The target is a bacterial PIN domain-containing protein.

Target sequence: MPDPHPLVLILDASCLLNLYATGRFGEILVVSLYRFAVADYVLDEEALFTLVRESFDGPLERAPVDLRPFIEDGLVEVMSVESTEEIATFVDLAIQIDDGEAITASLAAHRGCAVATDDRKARRVIAEQAPTVPLVSTLDLLSEWAEASQMSMSELKSVFAAMQTGASYVPGRRDPRFDWWVEVMQEEV

Starting minibinder sequence: RRRRRRRDDDDDDDRDRFDDDDERRWFRKRFRKLEKLYDYYYEKLDETDDERYEEMLEEVYDLMLPYYEEFDDFDGDDDDDFRRFLRRRRRRRR

In silico complex, binder last:
Amino acid sequence: MPDPHPLVLILDASCLLNLYATGRFGEILVVSLYRFAVADYVLDEEALFTLVRESFDGPLERAPVDLRPFIEDGLVEVMSVESTEEIATFVDLAIQIDDGEAITASLAAHRGCAVATDDRKARRVIAEQAPTVPLVSTLDLLSEWAEASQMSMSELKSVFAAMQTGASYVPGRRDPRFDWWVEVMQEEV
Amino acid sequence: RRRRRRRDDDDDDDRDRFDDDDERRWFRKRFRKLEKLYDYYYEKLDETDDERYEEMLEEVYDLMLPYYEEFDDFDGDDDDDFRRFLRRRRRRRR
């Protein structure tokens, strides 16, 4: 009997900012196999701005992140720590990884969710201390979206460039999708 | 890497002045994480008046109490943030 509810994926701050900076946040979430969530702490304290250019050759300026339309449309659920067990797990993780990563992983461990994070240390610590939590990367989500939407290489390059500019995203060389990133970014426009 | 994640720049260069006890350093770090979380819920309660945050504040405070006794044993760090925490707690518990 199939499960009617897809797995919940909780975005850490940097993955949230990466996807938001693409300008395609809603499109990415709609086609994904996951339901998306974010911790209230991450929204309130960490994922505050992306960088944009107001003019073609102008300086980068901060643009506030506004998830309200996506929350109102039911595309993103906001999650809050609710139990002593979640607080205790947060504290144990937060001595090793960033607070937003620790809250995200604590919620996921206790609620049976996955975590979206690109940070190698966070991924290692979560795999060691919360091994039941599946891990997903920014490029995993973009690969899923690009295939579902049949994106051209030229359009993908524009999306990747926006993400790089707005969220300072560059994949590590050990990312399984690093060669894909390089191929897309080398596309001639 | 996390250039825009928080308003305050967390300074990881706060080295433990007790060079010989990693356990005490980790104990103090845990307390600071609880304190940060308490401050977050205090602000949310102030903004929303939602009673869920009162419940969370009590749970965080109860987890902090054992650390207060150990904090006094470390001697020599008058943490203004800890004193502010105690003052907020007294106001709330009136």

All structures and binding effects described here are computed, and none has been measured.

## Mutant 1: R2F

R2F is predicted to be harmless but no improvement, so the starting design remains the baseline. The position lies in the binder's N-terminal loop, where neither arginine nor phenylalanine keeps steady contact with the target.

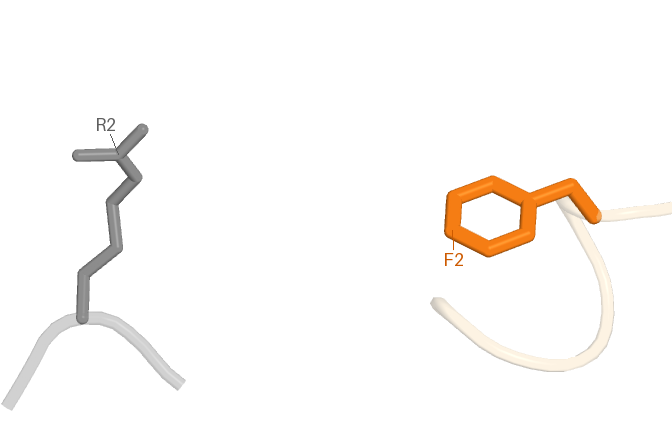
R2F, with the old binder overlaid on the new pose; close-ups show old side chains in gray, new ones in orange and target residues in blue, though none is near enough here. In every panel, a dashed line is a polar contact in that particular model; the text follows the consensus of the predictions, so the two can differ.

## Mutant 2: K33R and E59P

Together, K33R and E59P give a large predicted loss and are dropped. In binder helix 1, Arg33 keeps the lysine's salt bridge to target Asp99 and adds a hydrogen bond to the backbone of Ala94. In helix 2, Pro59 gives up the glutamate's hydrogen bonds to target Thr84, and the pose shifts. Proline disrupts helices, making it the likelier culprit, but the effects cannot be separated.

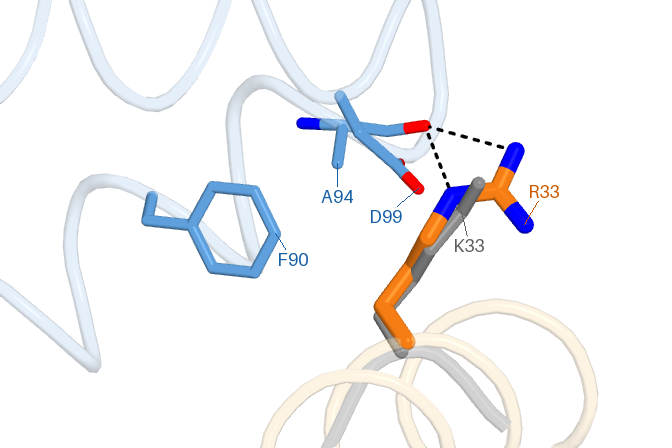
K33R with target Phe90, Ala94 and Asp99.

## Mutant 3: R4Y and R5N

Combining R4Y with R5N leaves predicted binding about the same, and neither is kept. Both loop positions lack a steady partner on the target, before and after.

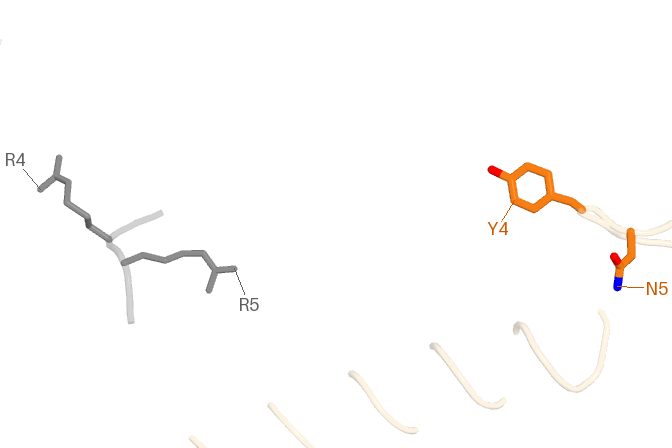
R4Y and R5N, with the old binder overlaid and no target residue nearby.

## Mutant 4: E59M

E59M is predicted to bind better and becomes the baseline. The binder trades its glutamate's hydrogen bonds to target Thr84 for methionine packing against Glu82, Ser83 and Ile87, with a shift in pose. Those hydrogen bonds are evidently dispensable, and a flexible, uncharged side chain may fit this partly nonpolar, partly acidic surface better.

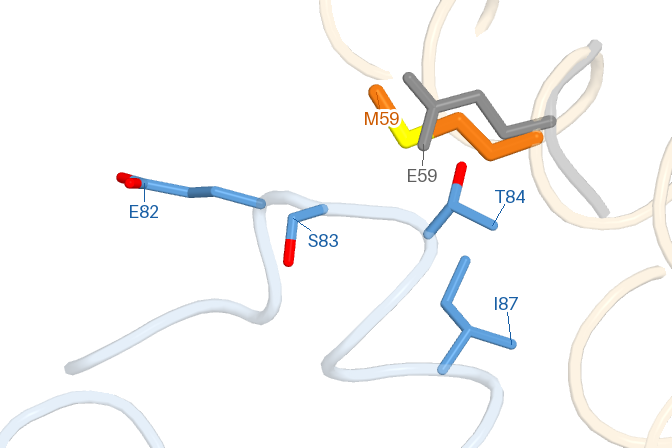
E59M with target Glu82, Ser83, Thr84 and Ile87.

## Mutant 5: R30N

With R30N, the binder is far less likely to bind, by the model, and the baseline stands. Arg30, in helix 1, lies against target Val91 and Ile95 and forms a salt bridge with Asp92; asparagine retains only the Val91 contact. Lost contacts need not be the whole cause, since asparagine is also a poor helix former and puts a polar amide beside nonpolar residues.

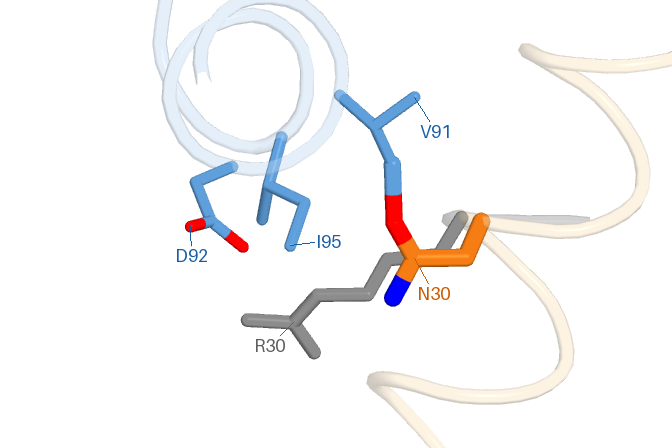
R30N with target Val91, Asp92 and Ile95.

## Mutant 6: M56H and L63F

M56H with L63F is expected to hurt, so the pair is discarded. In helix 2, Met56 rests on target Val81 and Ile87, whereas histidine only grazes residues 80–82. Phe63 exchanges the leucine's contact with target Thr84 for Ala88, and binder Leu37 loses target Ile87. Despite new contacts to Val81 elsewhere, one or both rings probably fit this patch poorly.

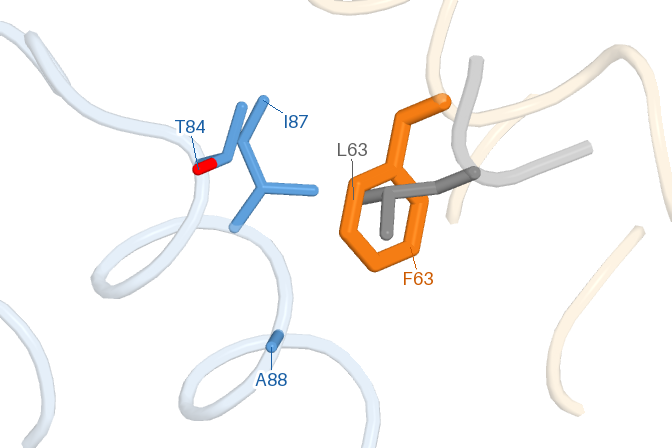
L63F with target Thr84, Ile87 and Ala88.

## Mutant 7: R30A and Y40F

R30A plus Y40F is predicted to be neutral and is not carried forward. Ala30 loses the salt bridge to target Asp92 and scarcely reaches Val91 or Ile95. Phe40, also in helix 1, preserves the ring packing without the hydrogen bond to target Asp44, while the binder's own Tyr41 gains hydrogen bonds to target Asp40 and the Val81 backbone.

Unless these changes compensate, the salt bridge is dispensable. That suggests the trouble with R30N is asparagine itself, as alanine is nonpolar and comfortable in a helix.

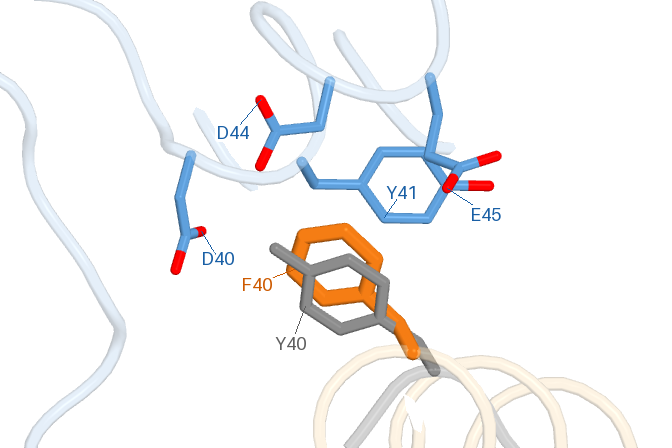
Y40F with target Asp40, Tyr41, Asp44 and Glu45.

## Mutant 8: D10M and M56I

D10M and M56I bring a predicted gain, and both enter the baseline. Loop residue 10 has no steady target contact in either form. Ile56 keeps target Val81 but lets go of Ile87, as does binder Met59, and binder Lys29 leaves target Ile95. Meanwhile, binder Tyr41 settles against target Asp40 and Ser80, hydrogen-bonding to the aspartate. The compact isoleucine may allow this rearrangement, although neither substitution is tested alone.

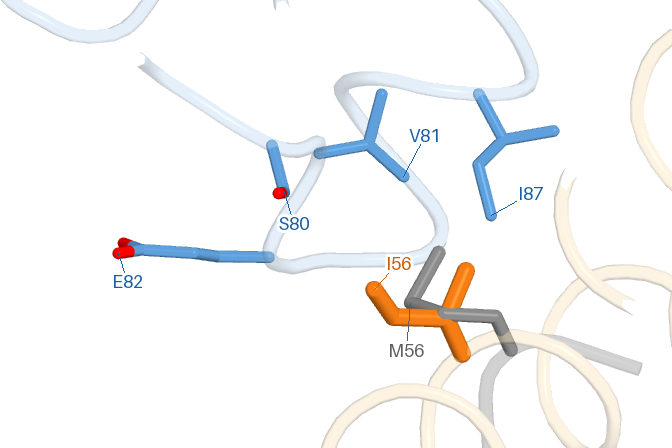
M56I with target Ser80, Val81, Glu82 and Ile87.

## Mutant 9: R6E and W26H

The prediction hardly moves with R6E and W26H, and the baseline is unchanged. Binder residue 6 has no stable contact with either charge. In helix 1, histidine leans on target Ile95 as tryptophan does, so a smaller ring seems sufficient.

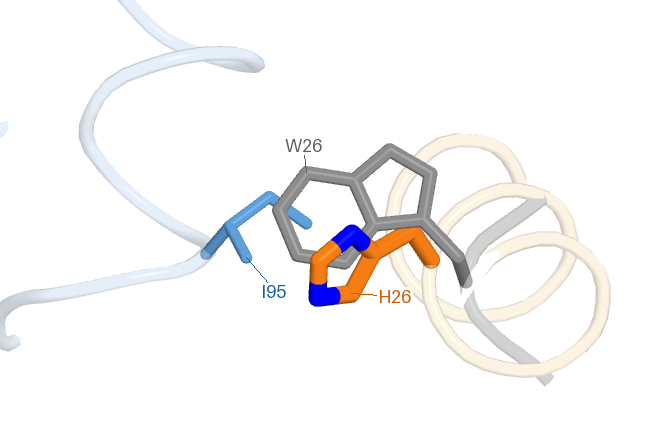
W26H with target Ile95.

## Mutant 10: R6E and R17D

R6E paired with R17D is expected neither to help nor to hurt, and is set aside. These charge reversals, in the binder's loop and helix 1, fall at positions that never steadily engage the target.

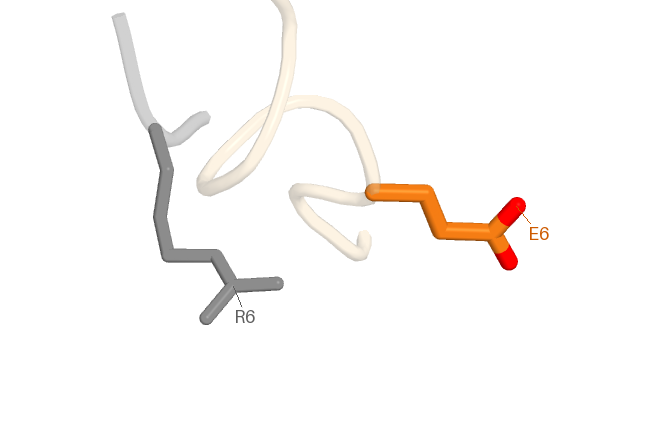
R6E, with the old binder overlaid and no target residue in range.

## Mutant 11: R30N and L63Y

A large predicted loss follows R30N with L63Y, and neither is retained. Asn30 again lacks the arginine's contacts with target Asp92 and Ile95. Tyr63 keeps target Ile87 and Ala88 but loses Thr84, while binder Leu37 and Ile56 come away from Ile87 and Val81, respectively. R30N could account for the outcome alone, though both rings tried at position 63 coincide with Leu37 losing Ile87.

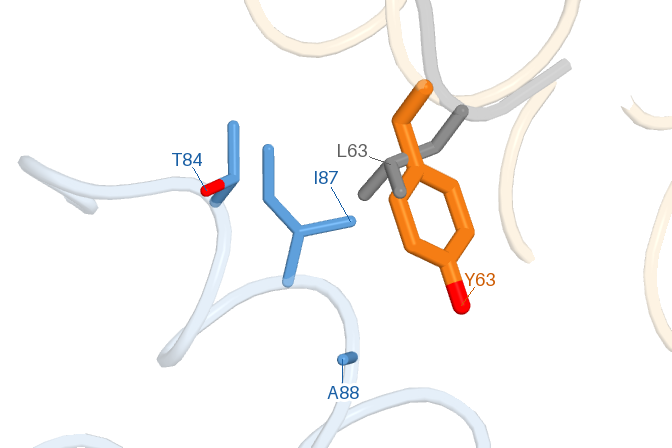
L63Y with target Thr84, Ile87 and Ala88.

## Mutant 12: K33I and Y40L

The mutant carrying K33I and Y40L is predicted to bind much worse and is not kept. Ile33 extends its packing to target Phe90 and Ile95 but cannot form the salt bridge with Asp99. Leu40 loses target Asp40 and Asp44, hydrogen bonds included, and binder Tyr41 slips off target Ser80 and the Val81 backbone. The added nonpolar contact apparently cannot replace the charge, the ring, or both.

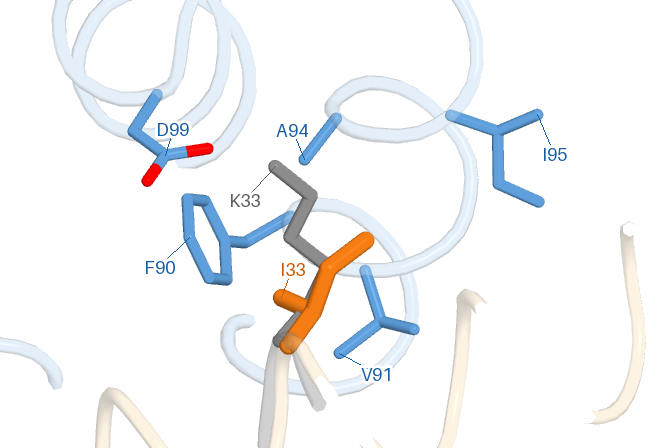
K33I with target Phe90, Val91, Ala94, Ile95 and Asp99.

## Mutant 13: R4S

R4S makes no appreciable predicted difference, so the baseline stays. This loop position again has no steady contact. Binder Glu43 no longer sits near the like-charged target Glu45, without evident benefit.

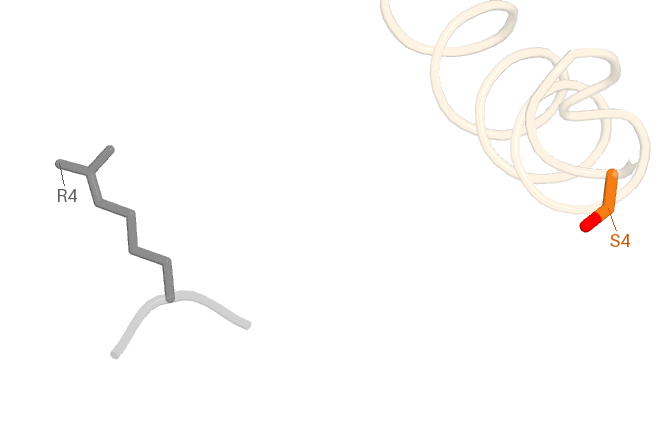
R4S, with the old binder overlaid and no target residue close by.

## Mutant 14: L34I and L37F

L34I with L37F is predicted to be very harmful and is dropped. In helix 1, Ile34 keeps the leucine's contact with target Val91, and Phe37 reaches beyond Ile87 and Phe90 to Val81 and Ile103. Binder Tyr41, however, loses target Ser80 and its hydrogen bond to the Val81 backbone. The larger ring may crowd this neighbor, or the branched isoleucine may sit poorly in the helix.

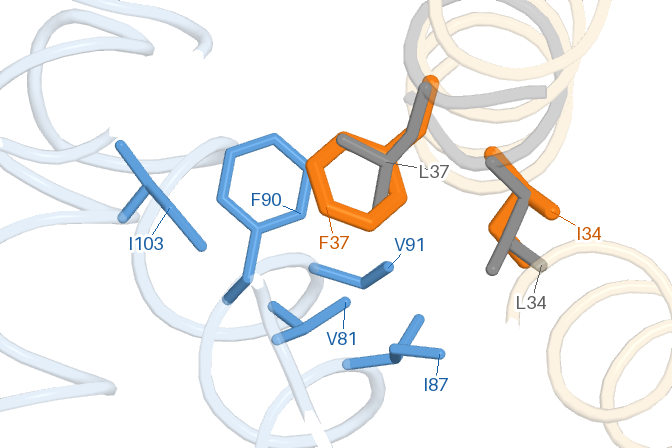
L37F and L34I with target Val81, Ile87, Phe90, Val91 and Ile103.

## Mutant 15: Y40F

On its own, Y40F is predicted to be harmless, with no gain to carry forward. Phenylalanine loses the hydrogen bonds to target Asp44 and the Asp40 backbone, yet still packs against target Asp40, Tyr41, Asp44 and Glu45. The ring therefore seems to matter more than the hydroxyl.

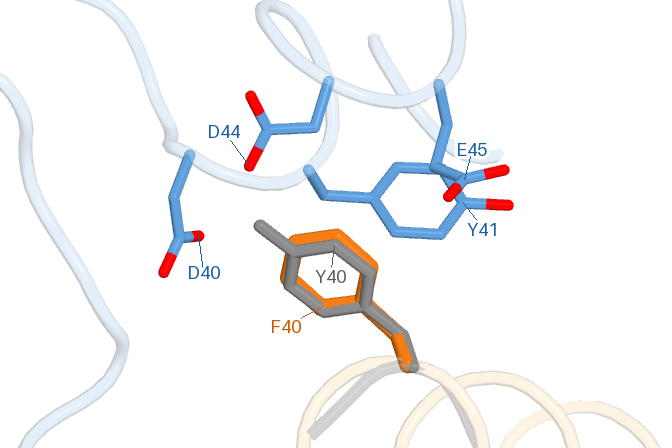
Y40F with target Asp40, Tyr41, Asp44 and Glu45.

## Mutant 16: R52M and M59R

With R52M and M59R, the binder is about as likely to bind, by the model, and the baseline holds. Binder residue 52 only brushes the target around Ser80 in either form. Arg59 keeps target Ser83 and hydrogen-bonds to the Glu82 backbone, while binder Ile56 moves from Val81 to Glu82. Position 59 thus seems to accept a long, positive side chain too.

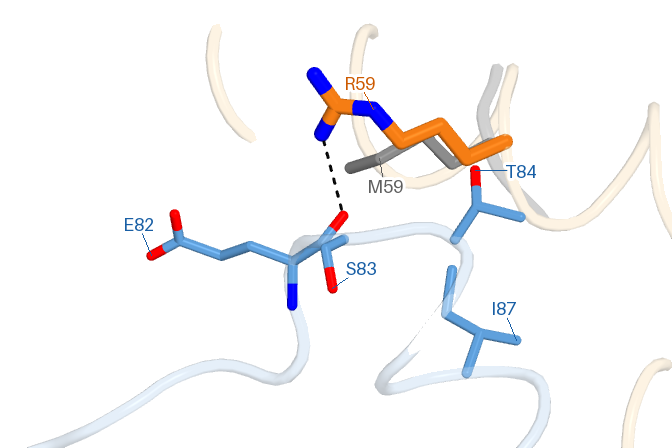
M59R with target Glu82, Ser83, Thr84 and Ile87.

## What this target wants

The best design is mutant 8, carrying D10M, M56I and E59M. It is predicted to bind far better than the start, with a confidently modelled interface.

Final sequence: RRRRRRRDDMDDDDRDRFDDDDERRWFRKRFRKLEKLYDYYYEKLDETDDERYEEILEMVYDLMLPYYEEFDDFDGDDDDDFRRFLRRRRRRRR

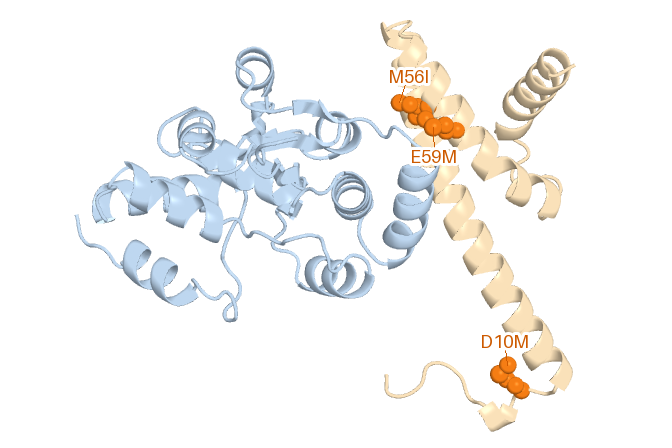
The final complex, with the target pale blue, the binder pale orange and side chains that differ from the start as orange spheres.

On binder helix 1, the predictions favor keeping Leu34 and Leu37 against target Val91, Ile87 and Phe90, and a positive charge at 33 facing target Asp99, though these are only varied in pairs. Position 40 appears to want an aromatic ring, and binder Tyr41 beside it bridges target Asp40, Ser80 and Val81. Binder Lys36 and Lys44, never varied, form salt bridges with target Asp99 and Asp44. Position 26 accepts a smaller ring, and position 30 tolerates arginine or, alongside Y40F, alanine.

On helix 2, the predictions favor aliphatic side chains at 56 and 63, which, with Val60, cover target Val81, Thr84, Ile87 and Ala88. Position 59 suits a long side chain without negative charge, with methionine giving the only isolated predicted gain.

The clearest thing to avoid is asparagine at 30. Paired substitutions also argue against proline at 59, rings at 37, 56 and 63, isoleucine at 33 or 34, and leucine at 40. Changes confined to positions away from the interface offer no predicted benefit.